Client: The target is a bacterial DUF1499 domain-containing protein.

Target sequence: MNKYSPVFFTSIILSSLIALTGCSSNAPILGVDNGQLTPCPDKPNCVNSFAEDEAHHIKPIVSNESKEVVKNNILNVINSLKNSKVTATESRYVRAEFSSDLFGFVDDVEFYFPESSINQTTIHVRSASRLGYSDFNVNRERIESLRLKLDALEK

Starting minibinder: MSLEEVLELIADFVEKYGDQLSEKELIEILQLMQRLAEFSDDEEFIEEFYERAREVYEEVREARQ

Consultant: All the structures and effects we discuss are model predictions, untested by experiment.

Client: Is the binder swap R35H positive, negative or null for affinity?

Consultant: Null, most likely, so the starting sequence remains the working design. Histidine still rests against target F105 and L131 but loses arginine's hydrogen bond to the L131 backbone, which suggests that bond is dispensable.

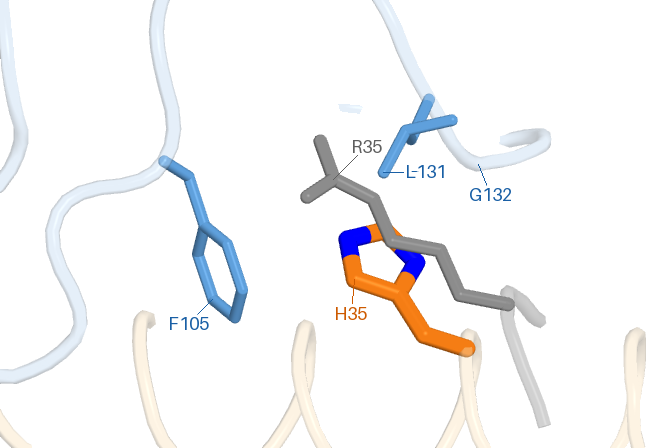
R35H beside target F105, L131 and G132, with the old side chain gray, the new one orange and target residues blue. Each close-up shows one of several predicted models, with close polar atoms joined by dashes; the discussion ignores those that don't recur across predictions.

Client: Which binds more tightly, the L30W mutant or the working design?

Consultant: The working design, by prediction. Either side chain reaches from the binder's second helix to target F136, but with tryptophan the binder shifts and its E28 loses packing against target S100 and D101. The large ring may be hard to accommodate.

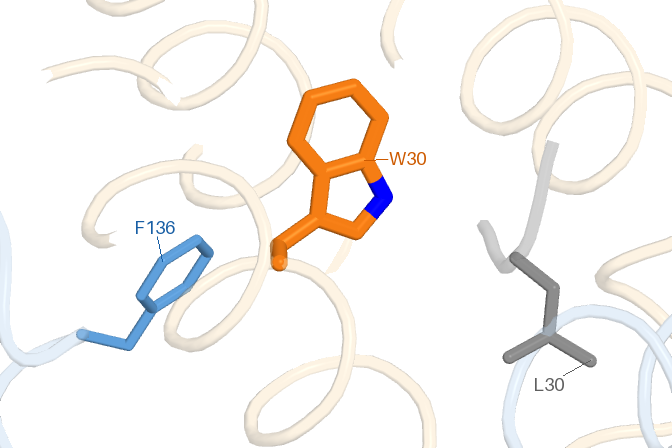
L30W near target F136, with the old binder laid onto the new pose.

Client: True or false: with Q31D and V56I, the binder no longer binds as well.

Consultant: True, predicted binding is far weaker, with no reliable placement on the target. Binder Q31 normally touches target F105 and F136 and hydrogen-bonds to the D135 backbone, while V56, in helix three, meets target L102 and F103. A short, charged aspartate plausibly suits those rings poorly, but the two swaps cannot be judged separately.

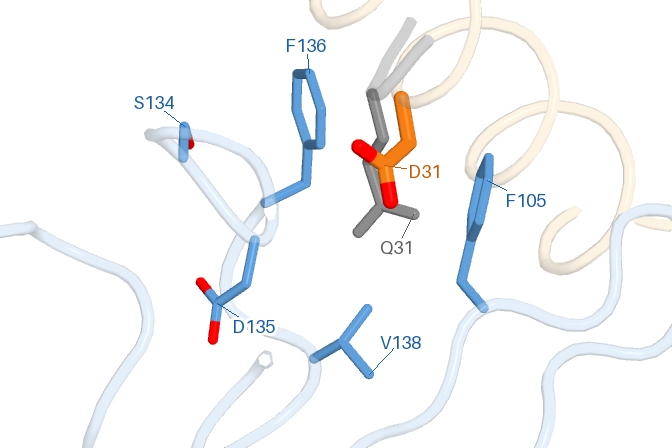
Q31D among target F105, D135 and F136.

Client: Would you expect E28T to destabilise the complex?

Consultant: Yes, it is likely destabilised severely, and no convincing pose emerges. From helix two, E28 hydrogen-bonds to target S100 and to the backbone of the D101, L102 and F103 loop. Threonine is probably too short to replace that carboxylate network.

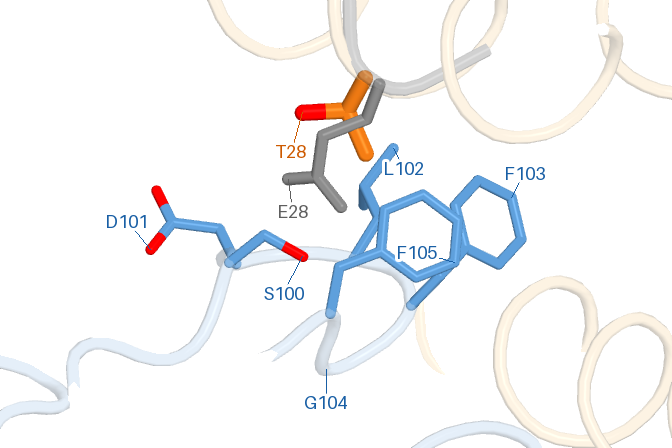
E28T laid onto the earlier pose, beside target S100 through F105.

Client: Would the Q31L mutant be preferred for engaging the target?

Consultant: No, the working design is predicted to bind better. Leucine keeps contact with target F105 and F136 but cannot hydrogen-bond to the D135 backbone. The binder also shifts, and its R52 loses a bond to the target L102 backbone. Hydrophobic contact alone seems insufficient here.

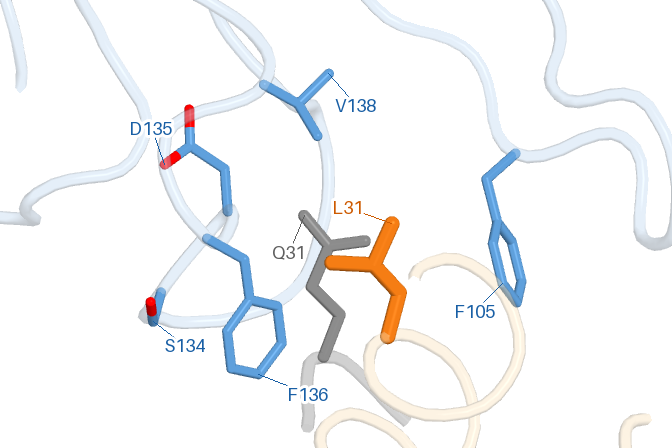
Q31L beside target F105, D135 and F136.

Client: How do you rate L30Y for affinity: positive, negative or null?

Consultant: Negative, most likely. Tyrosine still meets target F136, but the pose moves, separating binder E28 from target D101 and binder V56 from target F103. As with tryptophan, an aromatic ring here appears to disturb the wider fit.

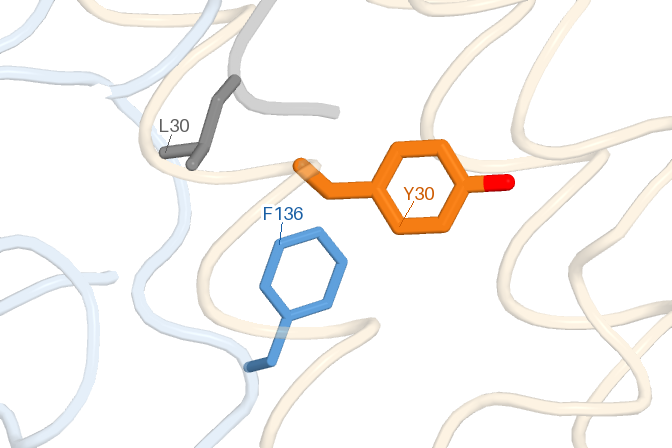
L30Y near target F136, with the old binder laid onto the new pose.

Client: Compare the mutant carrying E28G and R52K with the working design. Which binds more tightly?

Consultant: The working design, by a wide predicted margin; the mutant has no dependable pose. Glycine removes the carboxylate that grips the target loop, and lysine may not reproduce R52's contacts with target C23 and L102. E28T makes glycine the natural suspect, though this pair does not isolate it.

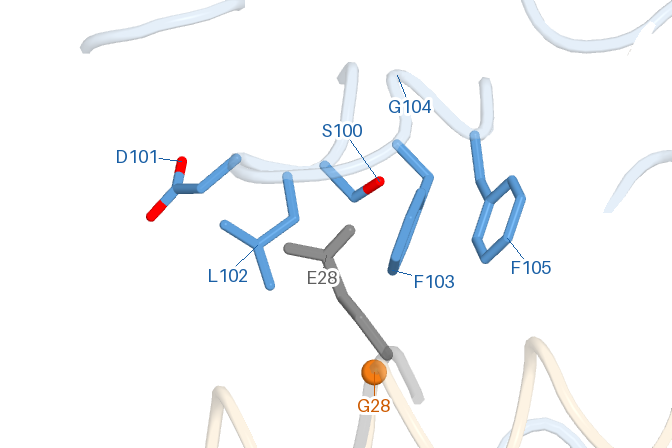
E28G laid onto the earlier pose, beside target S100 through F105.

Client: True or false: V56W weakens binding.

Consultant: True, it is expected to bind less well. Tryptophan touches target L102 and F103 just as valine does, so the contacts do not explain the loss. Its bulk may simply fit less comfortably.

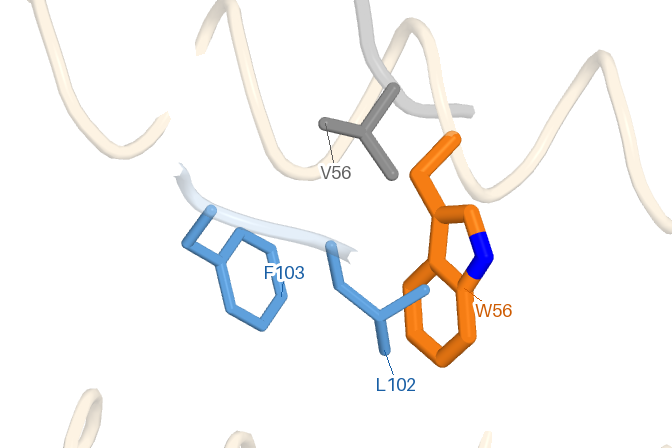
V56W beside target L102 and F103.

Client: Would L30M destabilise the complex?

Consultant: No, stability likely stays the same. Methionine preserves leucine's contact with target F136. A flexible hydrophobic chain seems acceptable where the two aromatic rings are costly, but it offers no gain, so leucine stays.

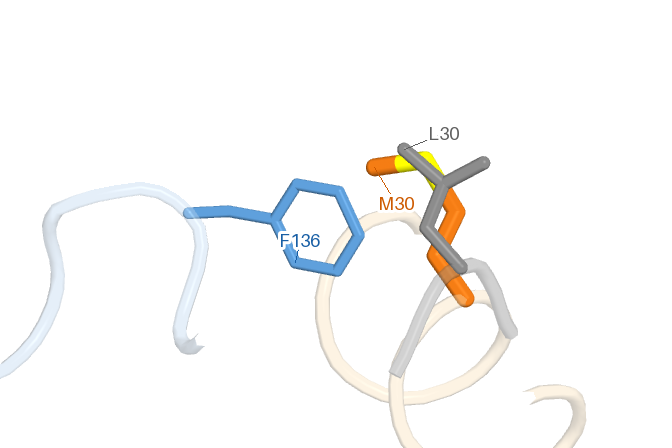
L30M next to target F136.

Client: Would E59H be preferred over the working design?

Consultant: No, neither is predicted to bind better. This helix-three position makes no lasting contact with the target as glutamate or histidine, which probably explains the indifference.

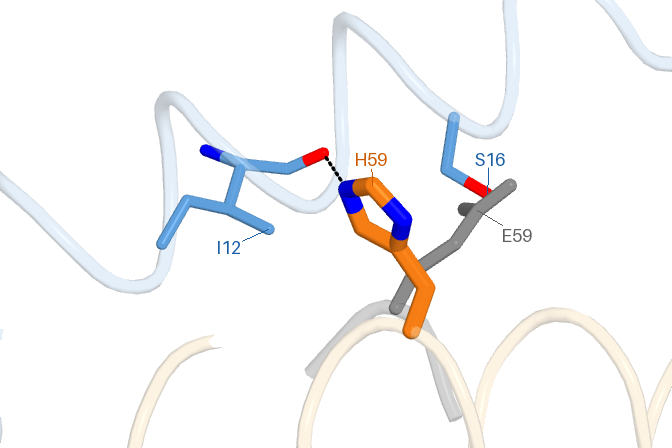
E59H with target I12 and S16, the old binder laid onto the new pose.

Client: Rate Q34Y as positive, negative or null for affinity.

Consultant: Negative, most likely. Q34, in helix two, touches target S134 and F136 and hydrogen-bonds to the S134 backbone. Tyrosine adds contact with target Y133, but the bond disappears and the binder shifts. The extra packing apparently fails to compensate.

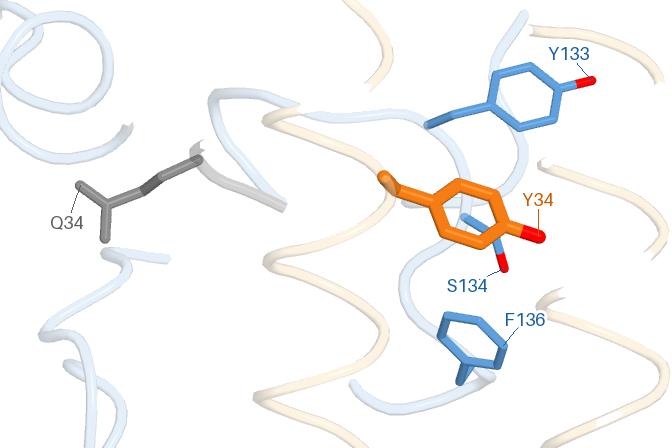
Q34Y near target Y133, S134 and F136, with the old binder laid onto the new pose.

Client: Which holds the target more tightly, F49Y or the working design?

Consultant: The F49Y mutant, by prediction, so it becomes the working design. Both rings reach from helix three to target C23 and F105. The added hydroxyl may suit a partly exposed site, but no new contact accounts for the gain.

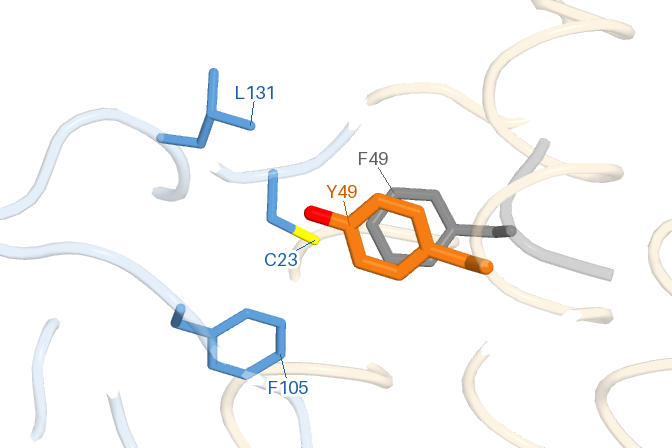
F49Y beside target C23, F105 and L131.

Client: True or false: adding E28Y leaves the binder binding less well.

Consultant: True, and the predicted loss is large, with no trustworthy bound arrangement. Tyrosine has length, but its bulky ring and single hydroxyl presumably cannot reproduce glutamate's several hydrogen bonds to the target loop.

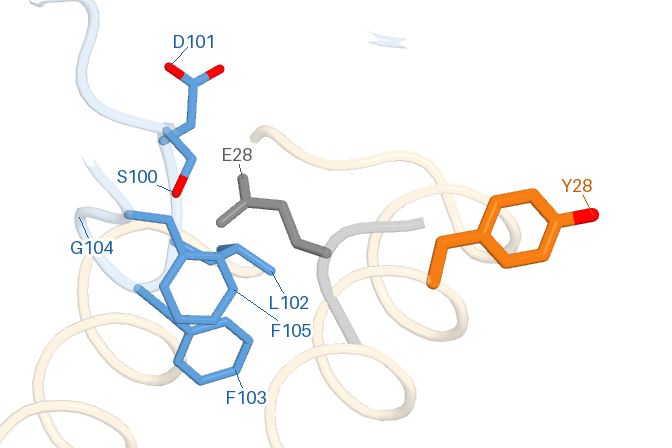
E28Y laid onto the earlier pose, beside target S100 through F105.

Client: Would you expect E28M to destabilise the complex?

Consultant: Yes, it is likely destabilised. In a shifted pose, methionine lies against target L102 and F103 but makes none of glutamate's hydrogen bonds. That remaining packing may explain why the loss is milder than with threonine or tyrosine.

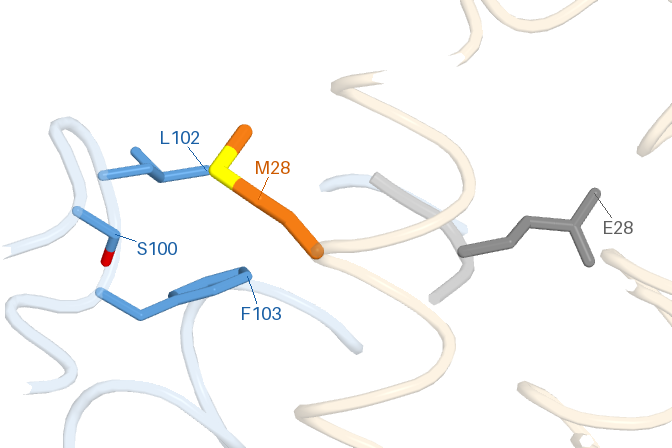
E28M near target S100, L102 and F103, with the old binder laid onto the new pose.

Client: Would a mutant with K24R and Q34N be preferred?

Consultant: No, predicted binding is about equal, and neither swap is kept. Binder K24 has no stable contact, and arginine only grazes target D101. Asparagine keeps the hydrogen bond to the target S134 backbone and adds one to that of Y133, while binder I27 loses target F136. Gains and losses may cancel.

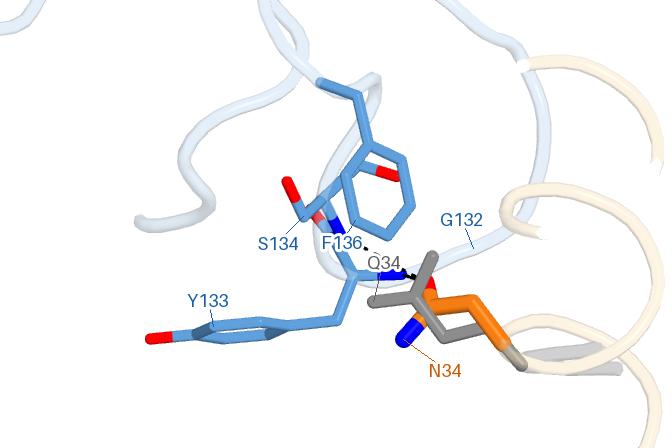
Q34N among target G132, Y133, S134 and F136.

Client: Is L32V positive, negative or null for affinity?

Consultant: Positive, most likely, and it joins F49Y in the working design. Like leucine, valine reaches from helix two to target F103 and F105. Binder E28 loses some packing and Q31 loses its bond to the target D135 backbone, so the contacts do not explain the gain. Perhaps the smaller side chain sits more easily against the two rings.

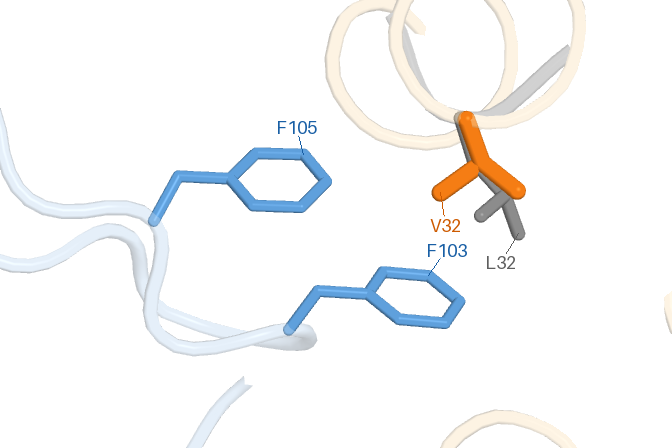
L32V beside target F103 and F105, with the old binder laid onto the new pose.

Client: Which binds more tightly, the working design or a mutant adding V6A and K24E?

Consultant: The mutant is predicted to, and both swaps are carried forward. Position 6, in helix one, has no persistent target contact either way. Unlike lysine, E24 in helix two touches target D101 and hydrogen-bonds to its backbone, despite their like charges. The pose shifts, bringing binder I27 against target V138 and E28 against target F103 and F105, while binder R35 and Y49 leave F105. Neither swap can take the credit alone.

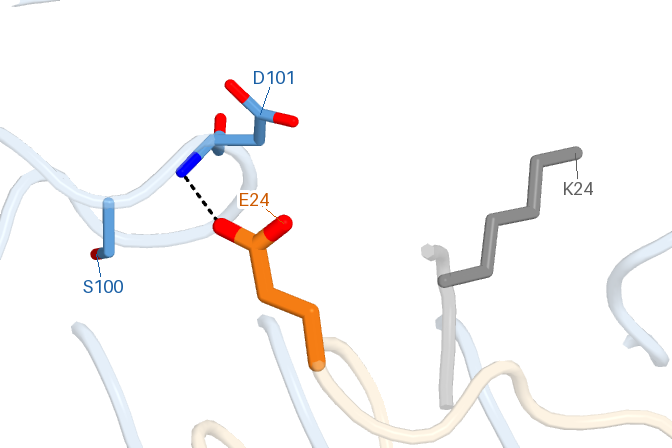
K24E near target S100 and D101, with the old binder laid onto the new pose.

Client: True or false: with Y17F, the binder no longer binds as well.

Consultant: False, it is expected to bind just as well, and tyrosine stays. In helix one, Y17 only brushes target V7, whereas phenylalanine meets target Y4 in a shifted pose. New contacts near the target's N-terminus seem to add little.

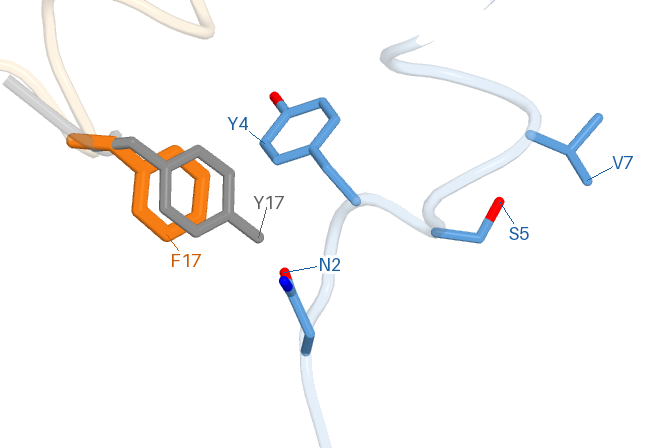
Y17F near target N2, Y4, S5 and V7.

Client: Would V60F destabilise the complex?

Consultant: No, stability likely stays the same, so valine remains. Neither side chain engages the target steadily from this spot in helix three, so the larger ring presumably has nothing to grip.

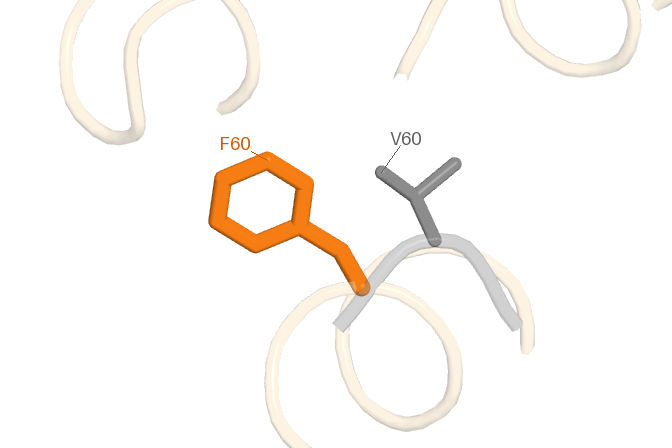
V60F, with no target residue close enough to be drawn.

Client: Which design comes out best overall?

Consultant: The one carrying V6A, K24E, L32V and F49Y. It is predicted to bind far better than the start, with a confidently modelled interface.

Final sequence: MSLEEALELIADFVEKYGDQLSEEELIEILQVMQRLAEFSDDEEFIEEYYERAREVYEEVREARQ

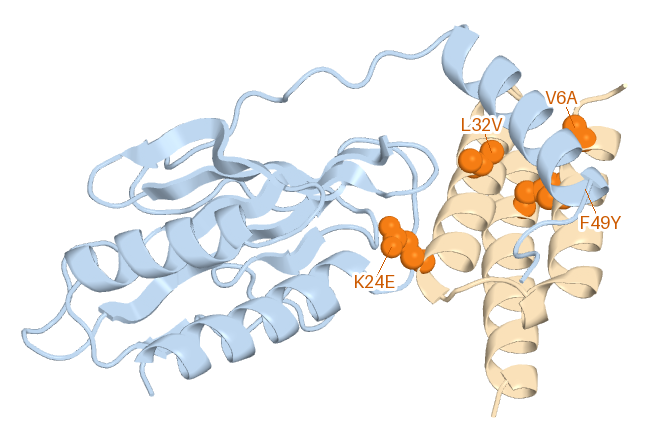
The final complex, with the target pale blue, the binder pale orange and the side chains that differ from the start as orange spheres.

Client: What does this target want from a binder?

Consultant: The predictions favor a helix spanning two target loops, one around L102 and F103, the other around S134 and F136. Binder E28 is the clearest anchor: its carboxylate bonds to target S100 and the neighboring backbone, and every mutant replacing it fares worse. Amides suit binder positions 31 and 34, with Q31 against target F105 and F136 and Q34 bonded to the S134 backbone. Q31's own backbone bond is absent from the final design, so it appears not to be essential.

Around these, modest hydrophobic side chains are favored: valine at 32 against target F103 and F105, isoleucine at 27 and leucine or methionine at 30 against target F136. Tyrosine is preferred to phenylalanine at 49, and A6 with E24 is supported only as a pair. The predictions argue against large rings at 30, 34 and 56 and against leucine at 31, while the swaps at 17, 35, 59 and 60 make little difference.